The target is an ArsR/SmtB family transcription factor from Brevundimonas.

Target sequence: MINRPEVEGVVGVLRGIGSPVRWVILNHLTLGPCVVGALIEATGESQSTVSQHLHLLHQLGLVQCKKRSVWREYSLTPTVARFLRQIQSLAATLTPQE

Starting minibinder: MALTEEKKEFLREVKRMLDLFPGFFDAGFDVEKIETLEEAIKFLEDVLEQFDLIITRPYIASEETRELARKFAPIVAKRYEELKKEDEQ

Predicted starting complex, target first:
Amino acid sequence: MINRPEVEGVVGVLRGIGSPVRWVILNHLTLGPCVVGALIEATGESQSTVSQHLHLLHQLGLVQCKKRSVWREYSLTPTVARFLRQIQSLAATLTPQE
Amino acid sequence: MALTEEKKEFLREVKRMLDLFPGFFDAGFDVEKIETLEEAIKFLEDVLEQFDLIITRPYIASEETRELARKFAPIVAKRYEELKKEDEQ
Repeated sequence: MINRPEVEGVVGVLRGIGSPVRWVILNHLTLGPCVVGALIEATGESQSTVSQHLHLLHQLGLVQCKKRSVWREYSLTPTVARFLRQIQSLAATLTPQE
Repeated sequence: MALTEEKKEFLREVKRMLDLFPGFFDAGFDVEKIETLEEAIKFLEDVLEQFDLIITRPYIASEETRELARKFAPIVAKRYEELKKEDEQ
């Protein structure tokens, strides 16, 4: 039983990105800021499901949210975007063992 | 400056347009809370900004959604320019 805040923070981030739907959302945001509607169209998921995923990602600090009067914009910081590209690159070089 | 009923009805028409774009606009936004010409102008400006992003950014929306925004954007833009001229007088 590990009770260290820095370990819990790292595990939380890994769990946050470890969902196929959330990964598609995050990867789409590397193209630029967008709204829930864009992510609905990109994932094929319901509005409520996309919103729940975005809420989780926002709580983890993986996405930022900017509220406008009539819409909300989600984005990545350059640091998070770079991190996601590094994970994608790593995965592309790995071969699952059978 | 207070809004005429004609201007309020146009804002309701714009809200009905936005409802055709699921997730692209805040579903909880209440146009009835817009009370002044300045607020109406800002609302239309924000709508046009989002339509522009939908139309011009290939990662934002499907072609179907982009075509719908291309249809509505000129309608909203014409009224926006009319209200801006009125406000500047």

Every structure here is modeled, and every statement about binding is a prediction, not a measurement.

## Design 1: F25Q+Y59E

In the starting binder, the first parent, Phe25 rests on target Val70, while Tyr59 lies against target His28, Leu31 and Gly32 and hydrogen-bonds to the Pro33 backbone. F25Q+Y59E is predicted to bind far more weakly. No reliable bound arrangement emerges. Losing aromatic surface is a plausible cause, but the two mutations' shares cannot be separated.

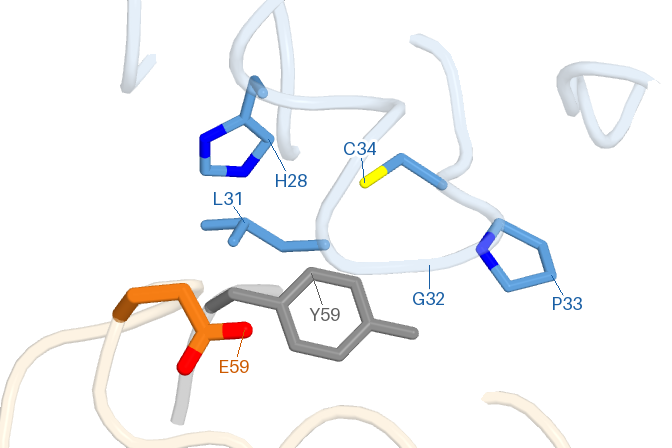
Y59E beside target His28, Leu31, Gly32, Pro33 and Cys34, with the old side chain gray, the new one orange and target residues blue. The close-ups each come from a single predicted structure, whose polar contacts are dashed; only those that persist from model to model count as bonds in the text.

## Design 2: L53F

Leu53, in the binder's second helix, makes no lasting contact with the target. L53F leaves predicted affinity about the same, and the parent stays. The ring only grazes target Pro33, Cys34 and Val35, probably burying too little surface to matter.

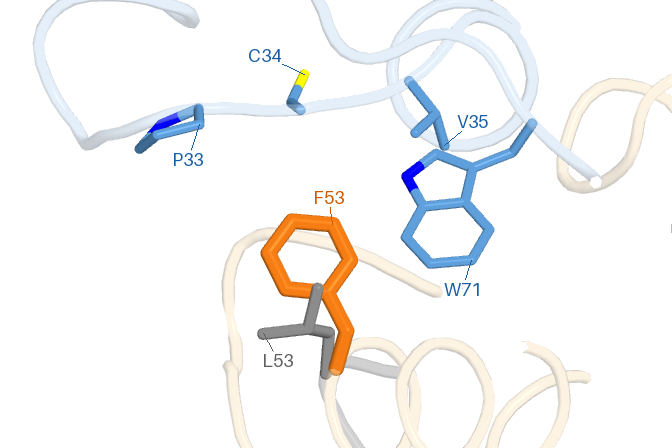
L53F with target Pro33, Cys34, Val35 and Trp71.

## Design 3: Q50M+L53I

This design changes Leu53 together with binder Gln50, which lies against target Trp71. The pair is computed to be favorable, and the design becomes the parent. Met50 reaches target Val35 as well as Trp71, and Ile53 also meets Trp71. Elsewhere, binder Arg57 gains a salt bridge to target Glu73. Fuller nonpolar cover for the tryptophan may explain the gain, though neither mutation can be credited alone.

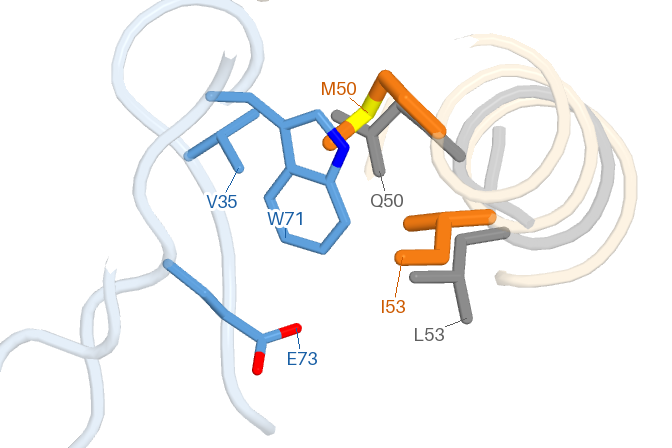
Q50M+L53I with target Val35, Trp71 and Glu73.

## Design 4: F29Y

F29Y adds a hydroxyl to a binder loop residue that touches target Val70. Predicted binding is essentially unchanged, so Phe29 remains. The tyrosine keeps that contact and extends to target Ser69, which suggests that the hydroxyl is accommodated but adds little.

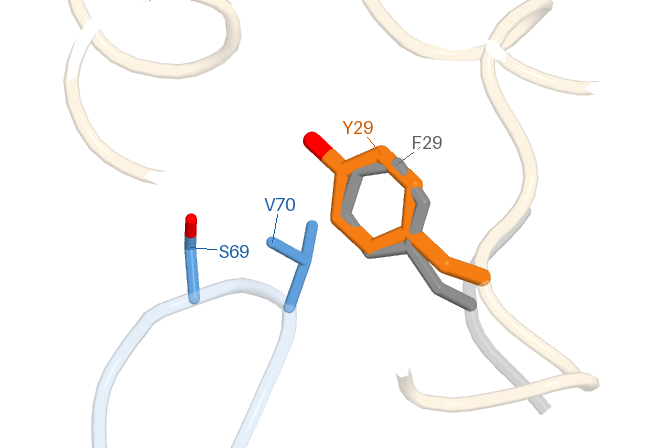
F29Y beside target Ser69 and Val70.

## Design 5: F24W+M50Q

Binder Phe24 sits in a loop against target Val35, Gly37, Ala38 and Glu41, and binder Met50 spans target Val35 and Trp71. With F24W+M50Q, predicted affinity is much lower. Trp24 keeps the same neighbors and adds a hydrogen bond to Glu41, while Gln50 loses Val35. Binder Phe25 also shifts from target Trp71 to Val70. The larger ring may displace the loop, but the loss of methionine could contribute too.

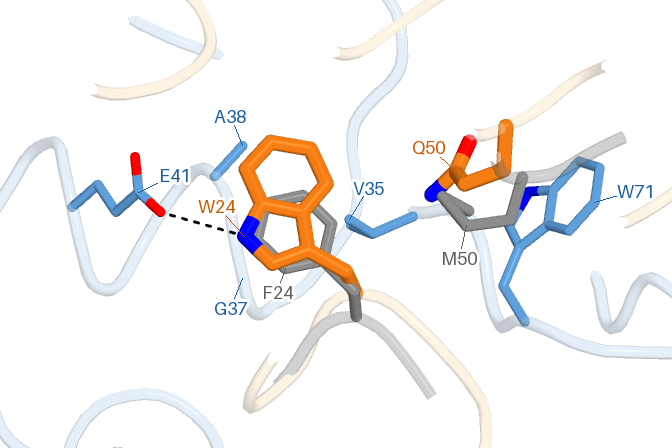
F24W+M50Q with target Val35, Gly37, Ala38, Glu41 and Trp71.

## Design 6: D46L

Asp46, in the binder's second helix, hydrogen-bonds to both the side chain and the backbone of target Ser69. D46L is expected to hurt binding. Leucine leans on target Arg68 and Val70, and its backbone retains a hydrogen bond to Trp71, but the bonds to Ser69 are gone. Nonpolar contact apparently cannot replace these directional interactions.

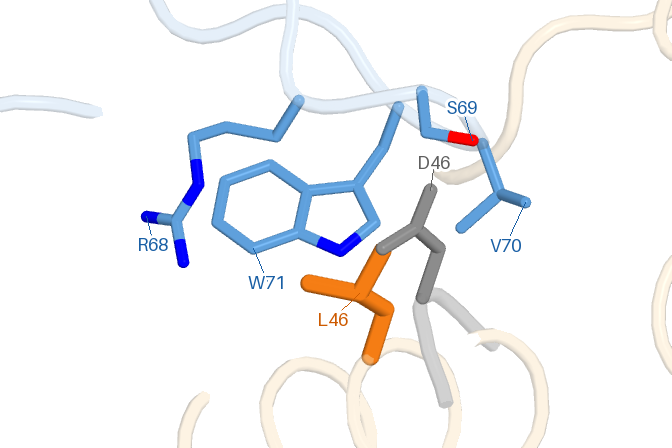
D46L with target Arg68, Ser69, Val70 and Trp71.

## Design 7: Y59H

In the parent, binder Tyr59 covers target His28 and the stretch from Leu31 to Cys34. Y59H is computed to be roughly neutral and is not carried forward. Histidine still touches His28, Leu31 and Gly32, and it hydrogen-bonds to the target backbone at Gly32 and Pro33. A smaller polar ring seems able to do much the same job.

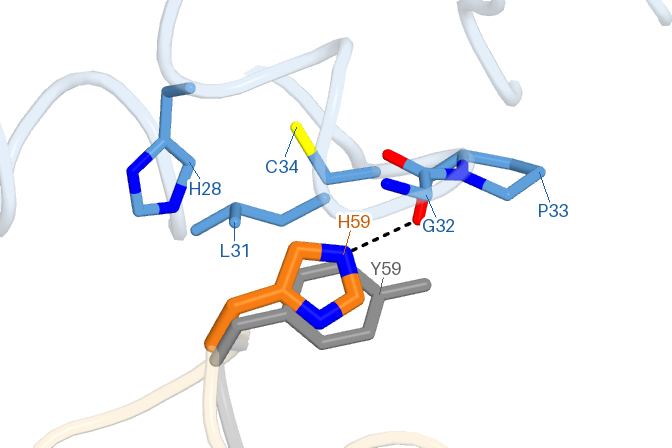
Y59H beside target His28 and Leu31 through Cys34.

## Design 8: M50Y

M50Y places a ring where binder Met50 meets target Val35 and Trp71. The design is predicted to bind more weakly. Tyr50 keeps both partners, but binder Phe24 loses contact with target Val35 and Gly37, and binder Gly23 loses its backbone hydrogen bond to Gly37. The rigid ring probably crowds the neighboring loop into a poorer position, since residues 24 and 50 share Val35 in the parent.

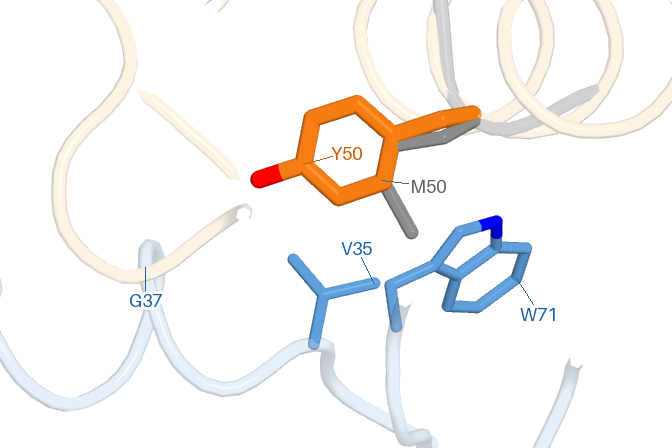
M50Y with target Val35, Gly37 and Trp71.

## Design 9: F25V

Binder Phe25 lies against target Trp71 in the parent. F25V is computed to be strongly unfavorable. The valine touches target Val70 instead, while binder Phe24 parts from target Ala38 and Glu41, and binder Asp26 no longer rests on Val70. The spread of these changes suggests that the phenyl ring supports the shape of the whole loop.

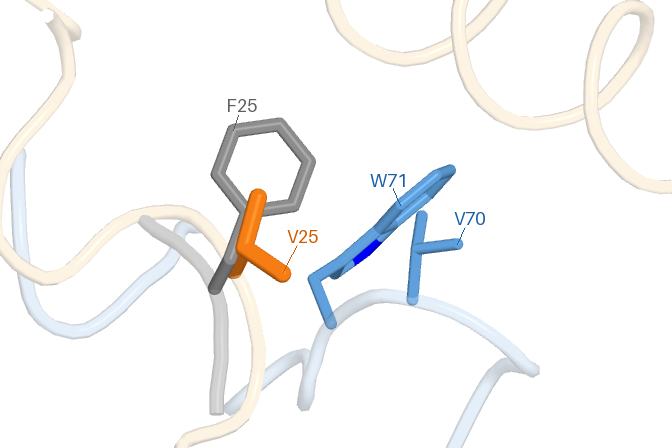
F25V beside target Val70 and Trp71.

## Design 10: F24R+K71E

Binder Phe24 covers target Val35, Gly37, Ala38 and Glu41, whereas Lys71, in the binder's third helix, has no persistent target partner. Predicted affinity is far lower for F24R+K71E. The complex is too uncertain for contacts to be assigned. A charge on a largely nonpolar patch is the likelier cause, although an effect of K71E is not excluded.

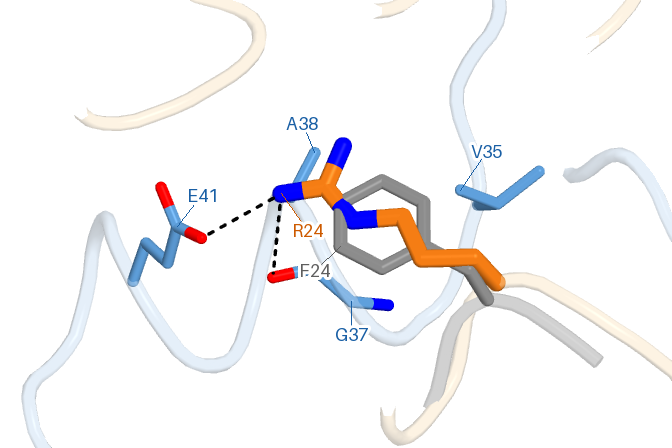
F24R with target Val35, Gly37, Ala38 and Glu41.

## Design 11: I60A

I60A shortens a binder loop residue that touches target Cys34 and Ala38. The mutation is expected to help, and this design becomes the parent. Alanine only brushes Ala38. Binder Ser62 gains a hydrogen bond to target Glu41, while binder Tyr59 gives up its contacts with target Pro33. Less bulk may let the loop settle more comfortably, but the contacts alone do not clearly explain the gain.

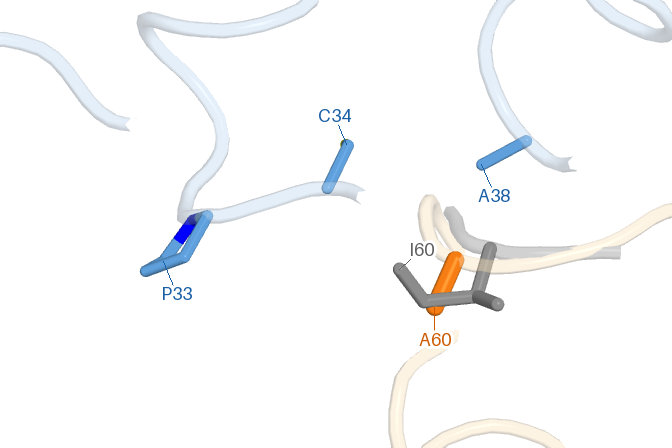
I60A beside target Pro33, Cys34 and Ala38.

## Design 12: F43Q

Phe43, in the binder's second helix, rests against target Val70. With F43Q, the design is predicted to bind more tightly and takes over as parent. Glutamine preserves the Val70 contact. Binder Asp26 now lies against target Arg72 and hydrogen-bonds to it, at the cost of some loop packing on Val70 and Trp71. The benefit may be indirect, with a slimmer side chain giving that loop room to shift.

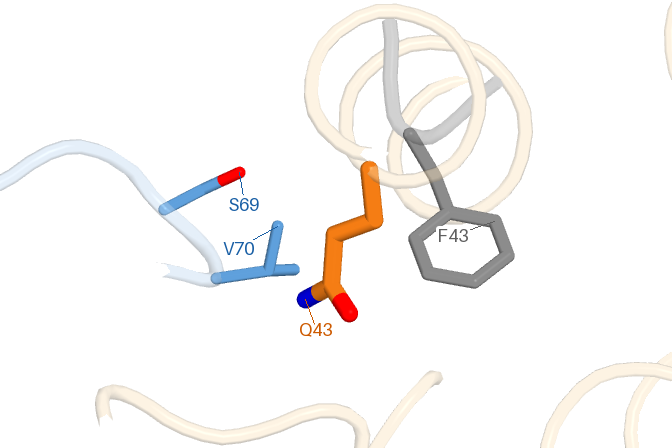
F43Q beside target Ser69 and Val70.

## Design 13: A27R+I53L

Binder Ala27 pairs its backbone with target Val70 and also touches Trp71 and Arg72, while binder Ile53 meets Trp71. A27R+I53L makes little difference to predicted affinity, and the parent is retained. Leu53 still meets Trp71. Arg27 keeps the backbone pairing, reaches target Lys67 and hydrogen-bonds to the Arg68 backbone, but it brings positive charge near Arg72. Repulsion may cancel the added contacts, or the two mutations may offset each other.

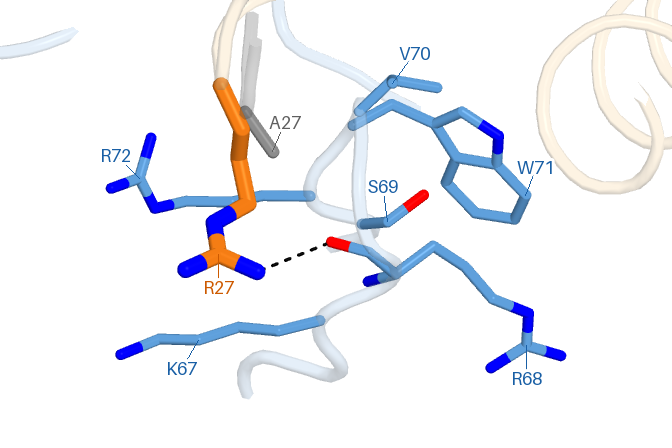
A27R with target Lys67 through Arg72.

## Design 14: G28V

Gly28, in the same binder loop, makes only glancing contact with target Ser69 and Val70. G28V is expected to hurt binding severely. Valine presses against target Val70 and Trp71, and binder Asp26 loses its hydrogen bonds and packing with target Arg72. Glycine probably permits a close approach or a backbone conformation that a branched side chain cannot.

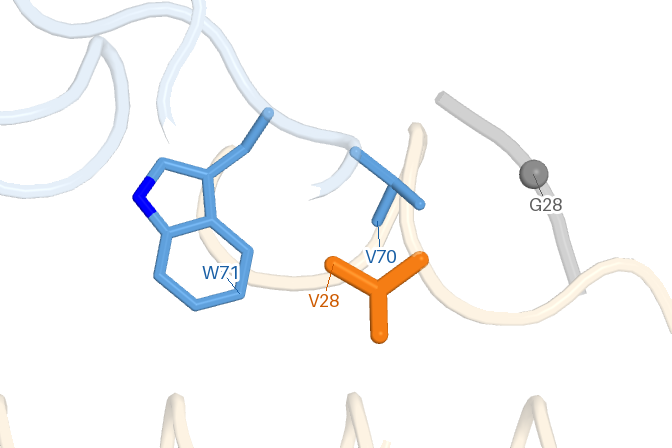
G28V near target Val70 and Trp71, with the parent binder laid onto the new pose.

## Design 15: F25Q

Binder Phe25 is now only lightly in contact with target Val70 and Trp71. F25Q, here made alone, is predicted to bind far more weakly. No dependable model of the complex results. Together with F25V, this suggests that the ring matters for organizing the binder loop even when its direct contact is slight.

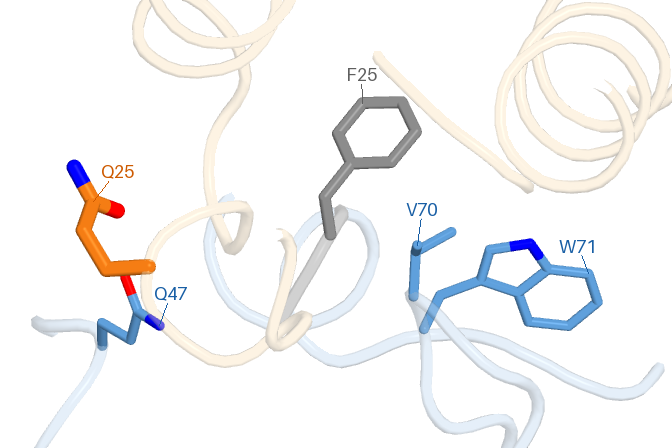
F25Q laid onto the parent's pose, with target Gln47, Val70 and Trp71.

## Design 16: F24K

F24K replaces the binder ring that covers target Val35, Gly37, Ala38 and Glu41. The mutation is computed to be highly unfavorable, and the binder finds no well-defined placement. Lysine could in principle pair with Glu41, but a flexible, charged chain seems a poor substitute for a flat nonpolar face.

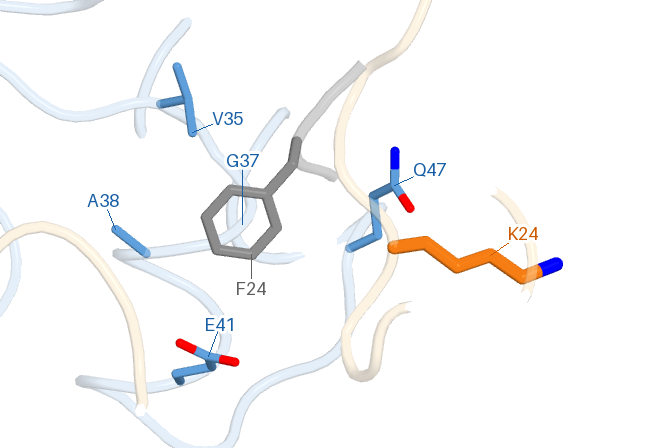
F24K laid onto the parent's pose, with target Val35, Gly37, Ala38, Glu41 and Gln47.

## What the target asks of a binder

The best design is Design 12, which carries F43Q+Q50M+L53I+I60A. It is predicted to bind far more tightly than the starting binder, and its interface is modeled with confidence.

Final sequence: MALTEEKKEFLREVKRMLDLFPGFFDAGFDVEKIETLEEAIKQLEDVLEMFDIIITRPYAASEETRELARKFAPIVAKRYEELKKEDEQ

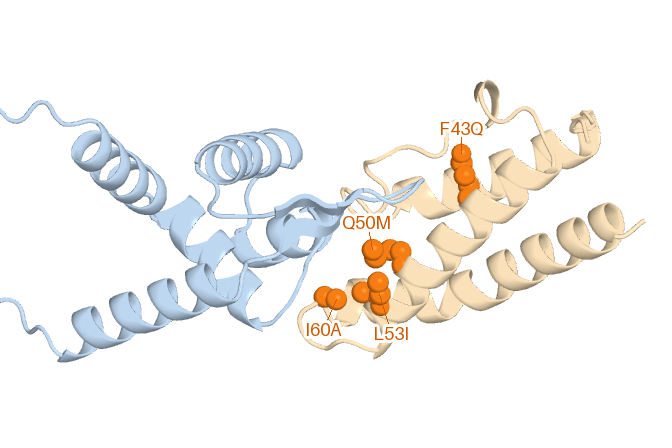
The final complex, with the target pale blue, the binder pale orange and the side chains that differ from the start as orange spheres.

The predictions favor a binder loop, Gly23 to Phe29, that spans two target patches, one from Val35 to Glu41 and the other from Arg68 to Arg72. Backbone hydrogen bonds join binder Gly23 to target Gly37, and binder Asp26 and Ala27 to target Val70, with Asp26 also forming a salt bridge to target Arg72. Phenylalanine is preferred at binder positions 24 and 25 and glycine at 28, while 29 accepts phenylalanine or tyrosine.

In the binder's second helix, the predictions favor aspartate at 46, which hydrogen-bonds to target Ser69 and joins binder Glu49 in pairing with target Arg68. They also favor glutamine over phenylalanine at 43, and moderately sized nonpolar side chains at 50 and 53 against target Trp71. In the following binder loop, 59 suits a ring that can hydrogen-bond and 60 a small side chain, with Ser62 and nearby Thr65 bonding to target Glu41.

The changes to avoid in the binder, by these predictions, are positive charge at 24, a smaller or polar residue at 25, branching at 28, a nonpolar replacement at 46 and a bulky ring at 50. Added contact is not expected to help when it pulls the loop around Phe24 away from its partners.